Substitutions in a nanobody designed against an Arthrobacter DUF488 protein

The target, a DUF488 family protein from Arthrobacter or possibly one domain of it: MAGIGGVTPSQLRLQRIYAEPDGGFRVLVDRLWPRGMSKARAELDEWFKDAAPSTELREWFGHRPERWEGFTRRYLQELENNDAVVDFAAQCAGRPETVLLFGARNEQENEAVVLRDYLLGRNLT

The starting nanobody: QVQLQESGGGLVQPGGSLRLSCAASGRFLRIKMASWFRQAPGKEREFVAVAAWGGSSTFYADSVQGRFTVSRDDAKNTVYLQMNSLKPEDTAVYYCAILVALESGRLRLYWGQGTQVTVSA

Residues are numbered sequentially along each chain, without an antibody numbering scheme. The site combines helical target residues (E80, D83, V86, D87, A90, Q91, A93, G94 and Y118) with loops at the target's two ends (A2 to G6, L124 and T125). Every structure and binding verdict here is predicted, and none is measured. Each candidate makes substitutions in the parent sequence, the best nanobody so far, and is compared with it.

1. Are G54→R and R106→K bad news for binding? No, the prediction is neutral. In CDR2, glycine 54 only grazes target D87, whereas arginine forms a salt bridge with it and lies against target D83 and A84. In CDR3, lysine keeps the salt bridge that R106 makes with target E80 but loses its hydrogen bond to target T125. Gain and loss may cancel, and the parent sequence stays.

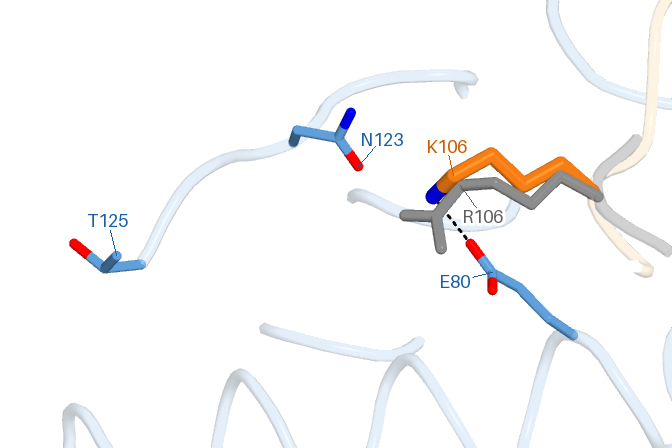
R106→K beside target E80, N123 and T125, with the old side chain gray, the new one orange and target residues blue. Dashes in these pictures mark polar contacts in a single prediction; a bond that most other predictions lack is treated as absent in the text.

2. Does M33→L make this a better or a worse binder? Neither; predicted binding stays comparable. This CDR1 methionine covers a nonpolar patch of target G5, V86, A89 and A90, and the shorter leucine reaches only G5 and V86. The nanobody's S35 loses its hydrogen bond to the target G5 backbone, while framework F47 and W111 slip off target G94 and A2, and F37 picks up A2. Leucine seems tolerated but is not adopted here.

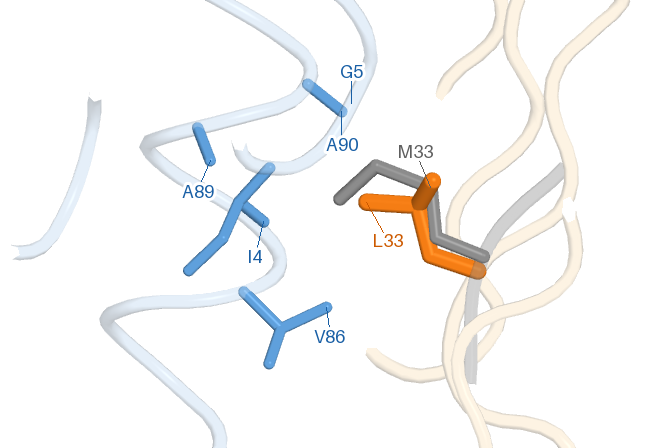
M33→L near target G5, V86, A89 and A90.

3. What is the verdict on V50→P with L99→H: help, hindrance or neither? A major hindrance in the prediction, which finds no reliable binding position. In the parent sequence, V50 in CDR2 rests on target A90, and L99 in CDR3 on target V86. Proline may distort the backbone, and histidine brings a polar ring to a greasy contact. Either could be responsible, and both are dropped.

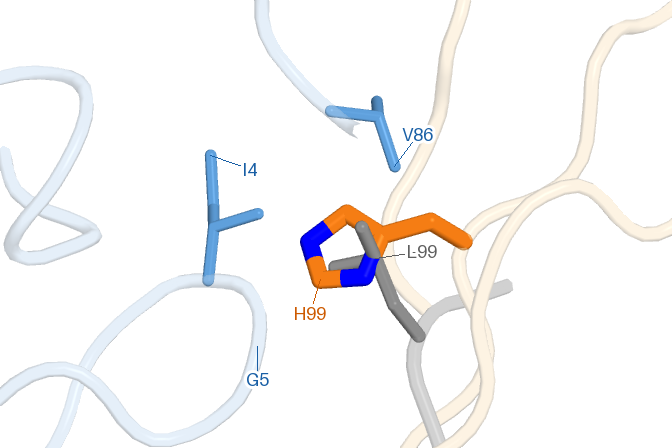
L99→H near target I4, G5 and V86.

4. Does binding suffer with M33→F and F59→V? Yes, it is predicted to suffer badly, and the complex can no longer be modelled with confidence. A rigid ring at 33 may crowd the patch around target V86. In CDR2, valine offers much less surface than the F59 ring that lies across target A90 and Q91. The two effects cannot be separated, and the parent sequence stands.

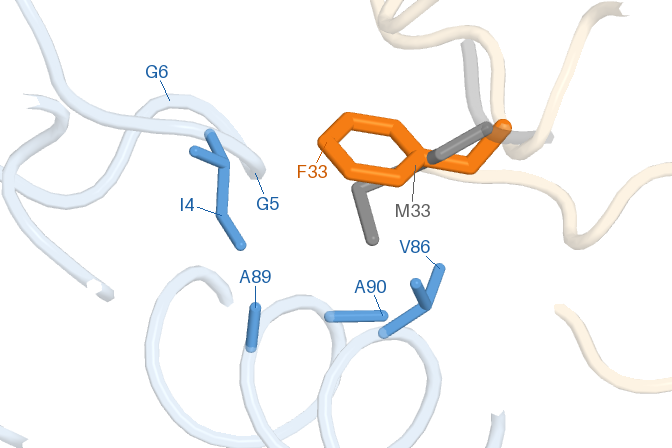
M33→F laid onto the parent sequence's pose, near target G5, V86, A89 and A90.

5. Is the binder better or worse with G54→S and L109→N? Better, by prediction. Serine 54 settles against target D83, where glycine only brushed target D87, and the nanobody's A52 now meets D87. In CDR3, leucine 109 hardly reaches target A2 and G3, but asparagine hydrogen-bonds to the G3 backbone. Small polar groups plausibly suit these spots, though neither substitution is tested alone. Both enter the parent sequence.

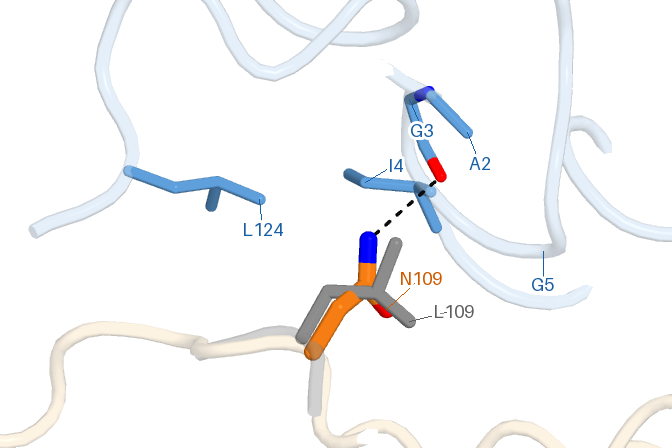
L109→N near target A2, G3 and I4.

6. Do K32→A, M33→E, A52→D and L107→D help, hinder or do neither? They are predicted to hinder severely, leaving no trustworthy model of the complex. Alanine removes the salt bridge between CDR1's K32 and target D83. The other substitutions put acids on the nonpolar patch around target V86 (position 33), against target D87 (52) and near target E80 (107, in CDR3). Repulsion and buried charge are likely problems, and none of these is kept.

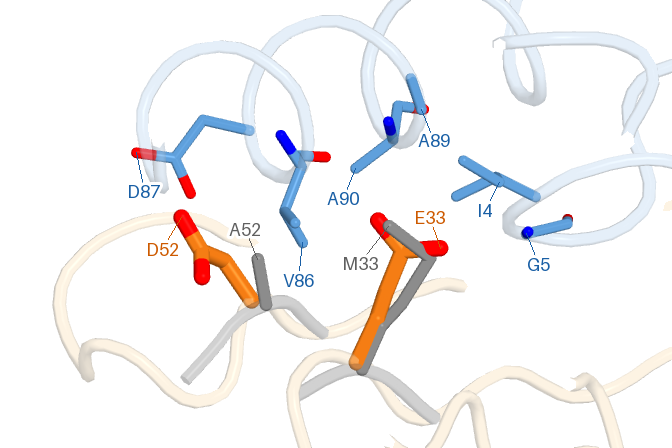
M33→E and A52→D laid onto the parent sequence's pose, near target V86, D87 and A90.

7. Is there bad news in M33→L with R106→S? No, predicted binding is about the same. Leucine holds target I4 and V86 but gives up methionine's contacts with G5, A89 and A90. Arginine 106 now leans on target T125, while serine only skims T125 and E80, and the nanobody's A52 leaves target D87. The lost contacts do not explain the even result, but the long arginine appears dispensable. The parent sequence is unchanged.

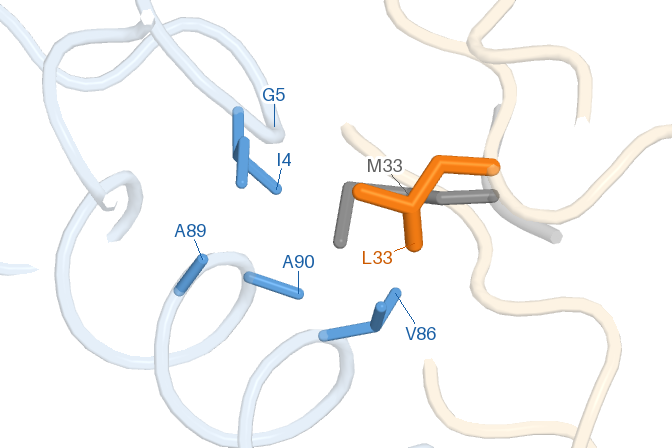
M33→L near target I4, G5, V86, A89 and A90.

8. Do V50→A and A52→S give a better binder or a worse one? A better one, as computed. Alanine 50 all but gives up valine's contact with target A90, while serine 52 turns a simple touch on target D87 into a hydrogen bond. The nanobody's F59 also gains contact with target D87, and L99 with target V86. The hydroxyl suits an acidic partner, and trimming 50 may let its neighbors settle. Both are carried forward, with the credit undivided.

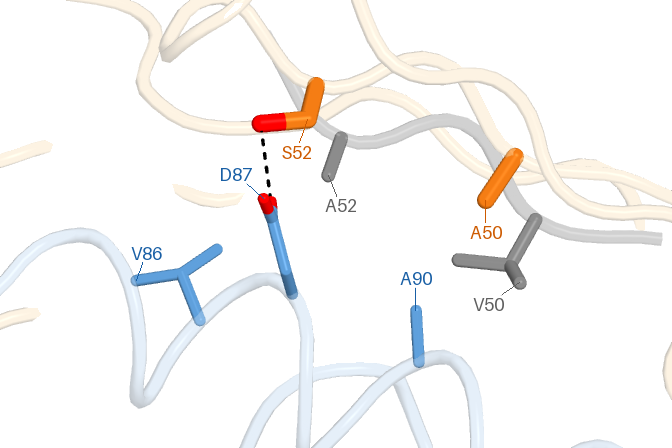
A52→S and V50→A near target V86, D87 and A90.

9. How should M33→E, S52→D, S54→T and N109→L be judged? As a serious hindrance to predicted binding, with no dependable placement on the target. Glutamate brings charge to target V86 and A90, and aspartate replaces the hydrogen bond to target D87 with likely repulsion. Threonine adds a branch beside target D83, and leucine cannot make asparagine's bond to the target G3 backbone. The two acids, shared with candidate 6, are the main suspects. The set is discarded.

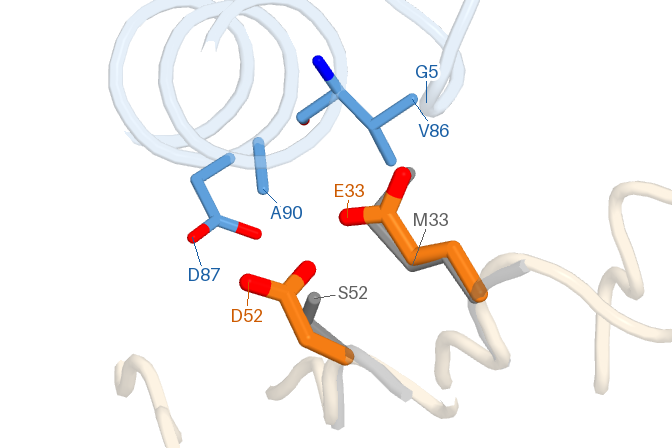
M33→E and S52→D laid onto the parent sequence's pose, near target V86, D87 and A90.

10. Do S52→R and F59→S spell trouble? Yes, predicted binding falls sharply, and no convincing complex emerges. Arginine complements target D87 in charge but may be too long for the spot where serine bonds to it. Serine at 59 removes the ring that covers target D87, A90 and Q91. Either could account for the drop, so the parent sequence remains.

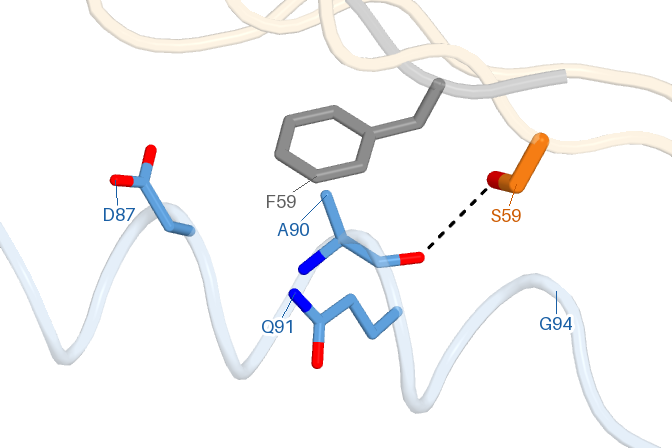
F59→S near target D87, A90, Q91 and G94.

11. Does F59→Y leave the binder better or worse? Neither; it is predicted to be comparable. Tyrosine keeps the ring against target D87, A90 and Q91 and adds a hydrogen bond to D87. That bond brings no clear gain, perhaps because it merely replaces bonds to water. Phenylalanine stays.

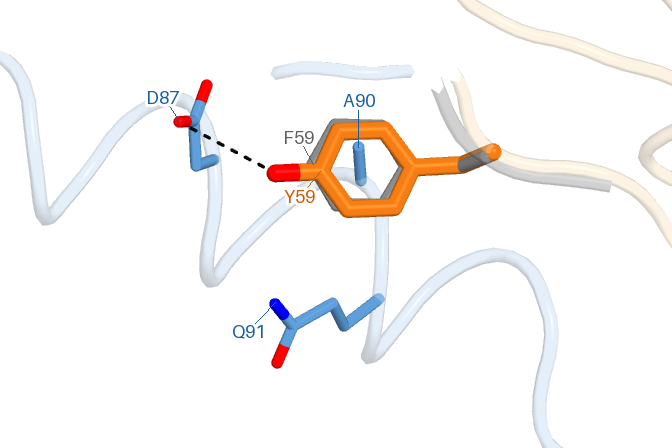
F59→Y near target D87, A90 and Q91.

12. Is M33→L, in the present parent sequence, a help, a hindrance or neither? A predicted help. Methionine and leucine both sit against target V86 and A90, so the contacts do not explain the gain. The less flexible leucine may fit better after the substitutions at 50 and 52, since it brought no benefit in candidates 2 and 7. It joins the parent sequence.

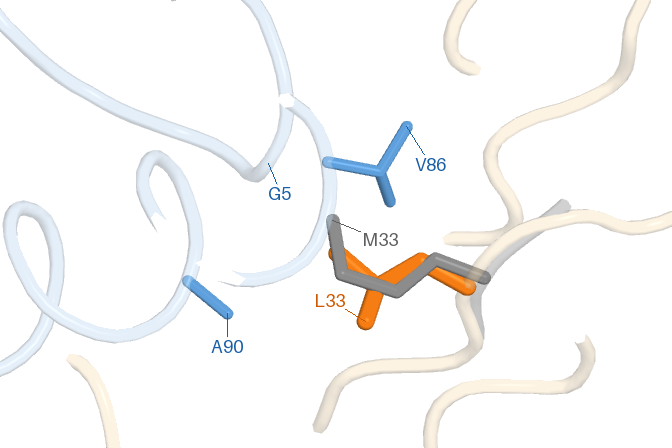
M33→L near target G5, V86 and A90.

13. Are F59→N and L107→I bad for binding? Yes, very bad in the prediction. Asparagine hydrogen-bonds to the target A90 backbone but gives up the ring's broad contact with D87, A90 and Q91. Isoleucine loses leucine's hold on target I4 and only grazes target E80, Y118 and L124, although the nanobody's R106 gains contact with target T125. The new contacts apparently cannot repay the lost packing, and neither substitution is kept.

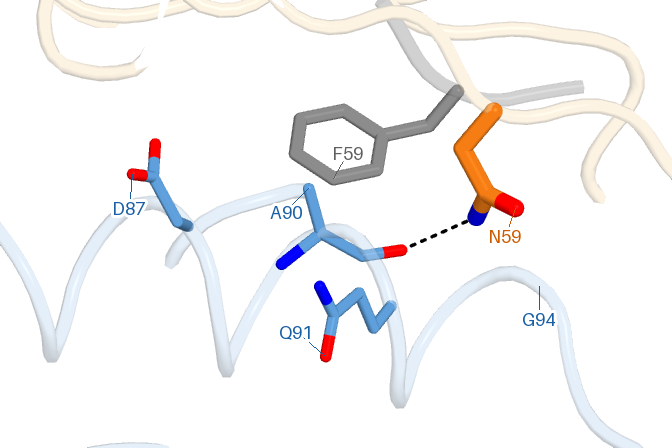
F59→N near target D87, A90, Q91 and G94.

14. Does the binder improve or worsen with L33→K and F59→R? It is predicted to worsen greatly, and its position becomes uncertain. Lysine puts a charge where leucine meets target V86 and A90, and arginine replaces the ring over target D87, A90 and Q91. Despite the nearby acids, these positions seem to need nonpolar surface more than positive charge. The parent sequence holds.

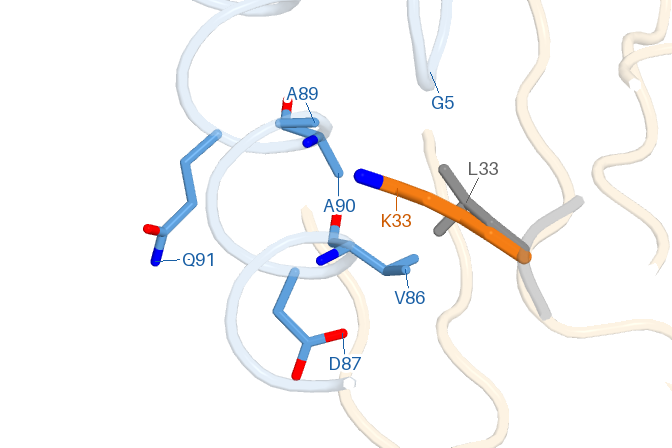
L33→K laid onto the parent sequence's pose, near target V86, D87 and A90.

15. What is the verdict on L102→P, R106→S, L107→V and N109→L, all in CDR3? A help to predicted binding. Arginine 106 by now scarcely touches target E80, whereas serine hydrogen-bonds to it, rests against target L124 and bonds to the target T125 backbone, including backbone to backbone. Valine 107 leaves target I4 and bonds through its own backbone to E80. Leucine 109 takes over I4, giving up asparagine's bond to target G3. Position 102 has no steady contact before or after. Serine 106 made no such bonds in candidate 7, so the loop probably resettles as a whole. All four are carried forward.

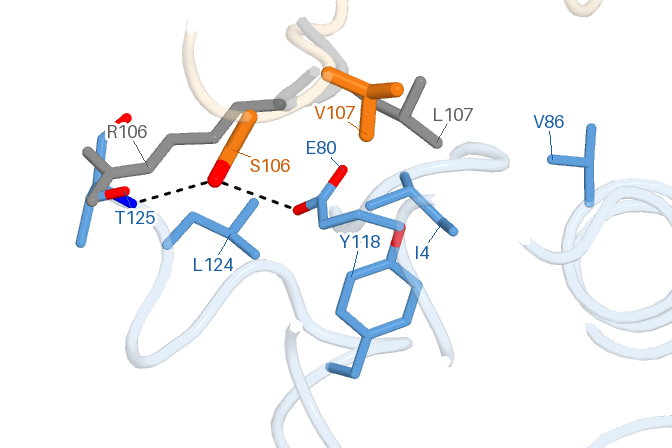
R106→S and L107→V near target I4, E80, L124 and T125.

16. Are L33→F and S106→Y unwelcome news? Yes, the predicted loss is large, with no credible bound arrangement. Phenylalanine may overfill leucine's place against target V86 and A90, as suspected in candidate 4. Tyrosine is probably too bulky to reproduce serine's close bonds to target E80 and T125. Neither is isolated, and neither is adopted.

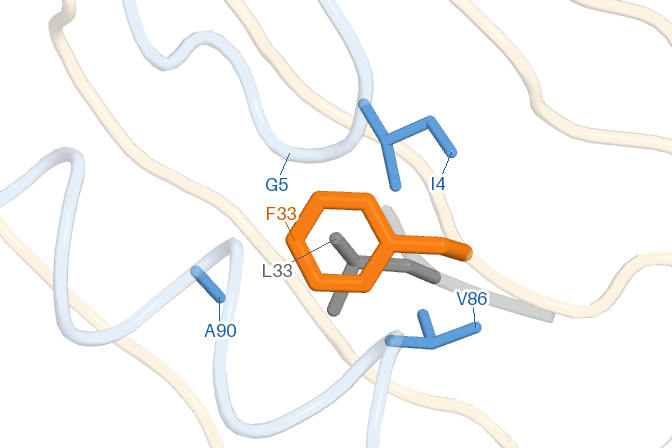
L33→F laid onto the parent sequence's pose, near target I4, G5, V86 and A90.

17. Do L33→G, S54→D, L99→F and S106→G make a better or a worse binder? A far worse one by prediction, with no well-defined complex. The glycines remove the side chains that meet target V86 and A90 (position 33) and target E80 (106). Aspartate puts like charge beside target D83, and phenylalanine may crowd leucine 99's place against target I4 and V86. Any of these could contribute, and the parent sequence stays.

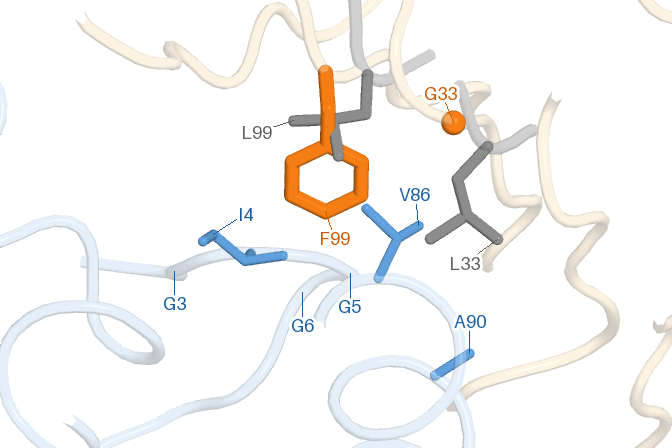
L99→F and L33→G laid onto the parent sequence's pose, near target I4, V86 and A90.

The best design is candidate 15, which has a confidently modelled interface and is predicted to bind far better than the start. It carries M33→L, V50→A, A52→S, G54→S, L102→P, R106→S and L107→V, with position 109 back at its original leucine.

Its sequence: QVQLQESGGGLVQPGGSLRLSCAASGRFLRIKLASWFRQAPGKEREFVAAASWSGSSTFYADSVQGRFTVSRDDAKNTVYLQMNSLKPEDTAVYYCAILVAPESGSVRLYWGQGTQVTVSA

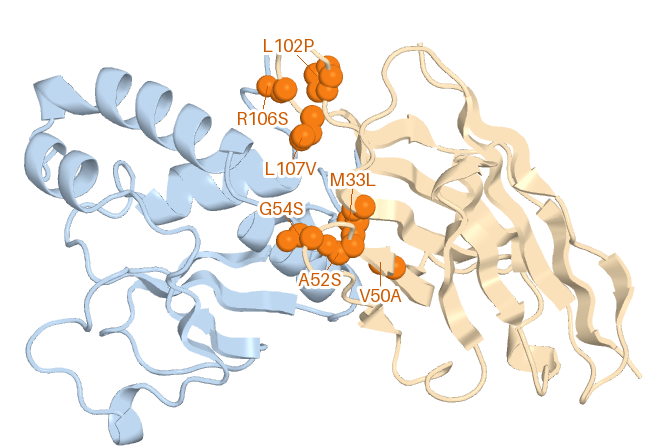
The whole final complex, with the target pale blue, the nanobody pale orange and side chains that differ from the start as orange spheres.

What does this target want from a binder? The predictions favor medium-sized aliphatic side chains over target I4, V86 and A90, supplied by leucines 33, 99 and 109. They favor an aromatic ring at 59, phenylalanine or tyrosine, across target D87, A90 and Q91, while framework F37 meets target G6 and F47 meets A93 and G94. Along the target's acidic residues, they favor keeping K32 paired with D83 and using small polar side chains: S52 bonded to D87, S54 against D83, and S106 bonded to E80 and T125, with the V107 backbone also holding E80.

The predictions disfavor charge, an aromatic ring or glycine at 33, loss of the ring at 59, acids facing the target's acids, and bulky replacements for serines 52 and 106. These warnings come from combined substitutions, so each is an inference. An extra hydrogen bond or salt bridge does not by itself ensure better predicted binding, and a substitution that is neutral in one parent sequence can help in another.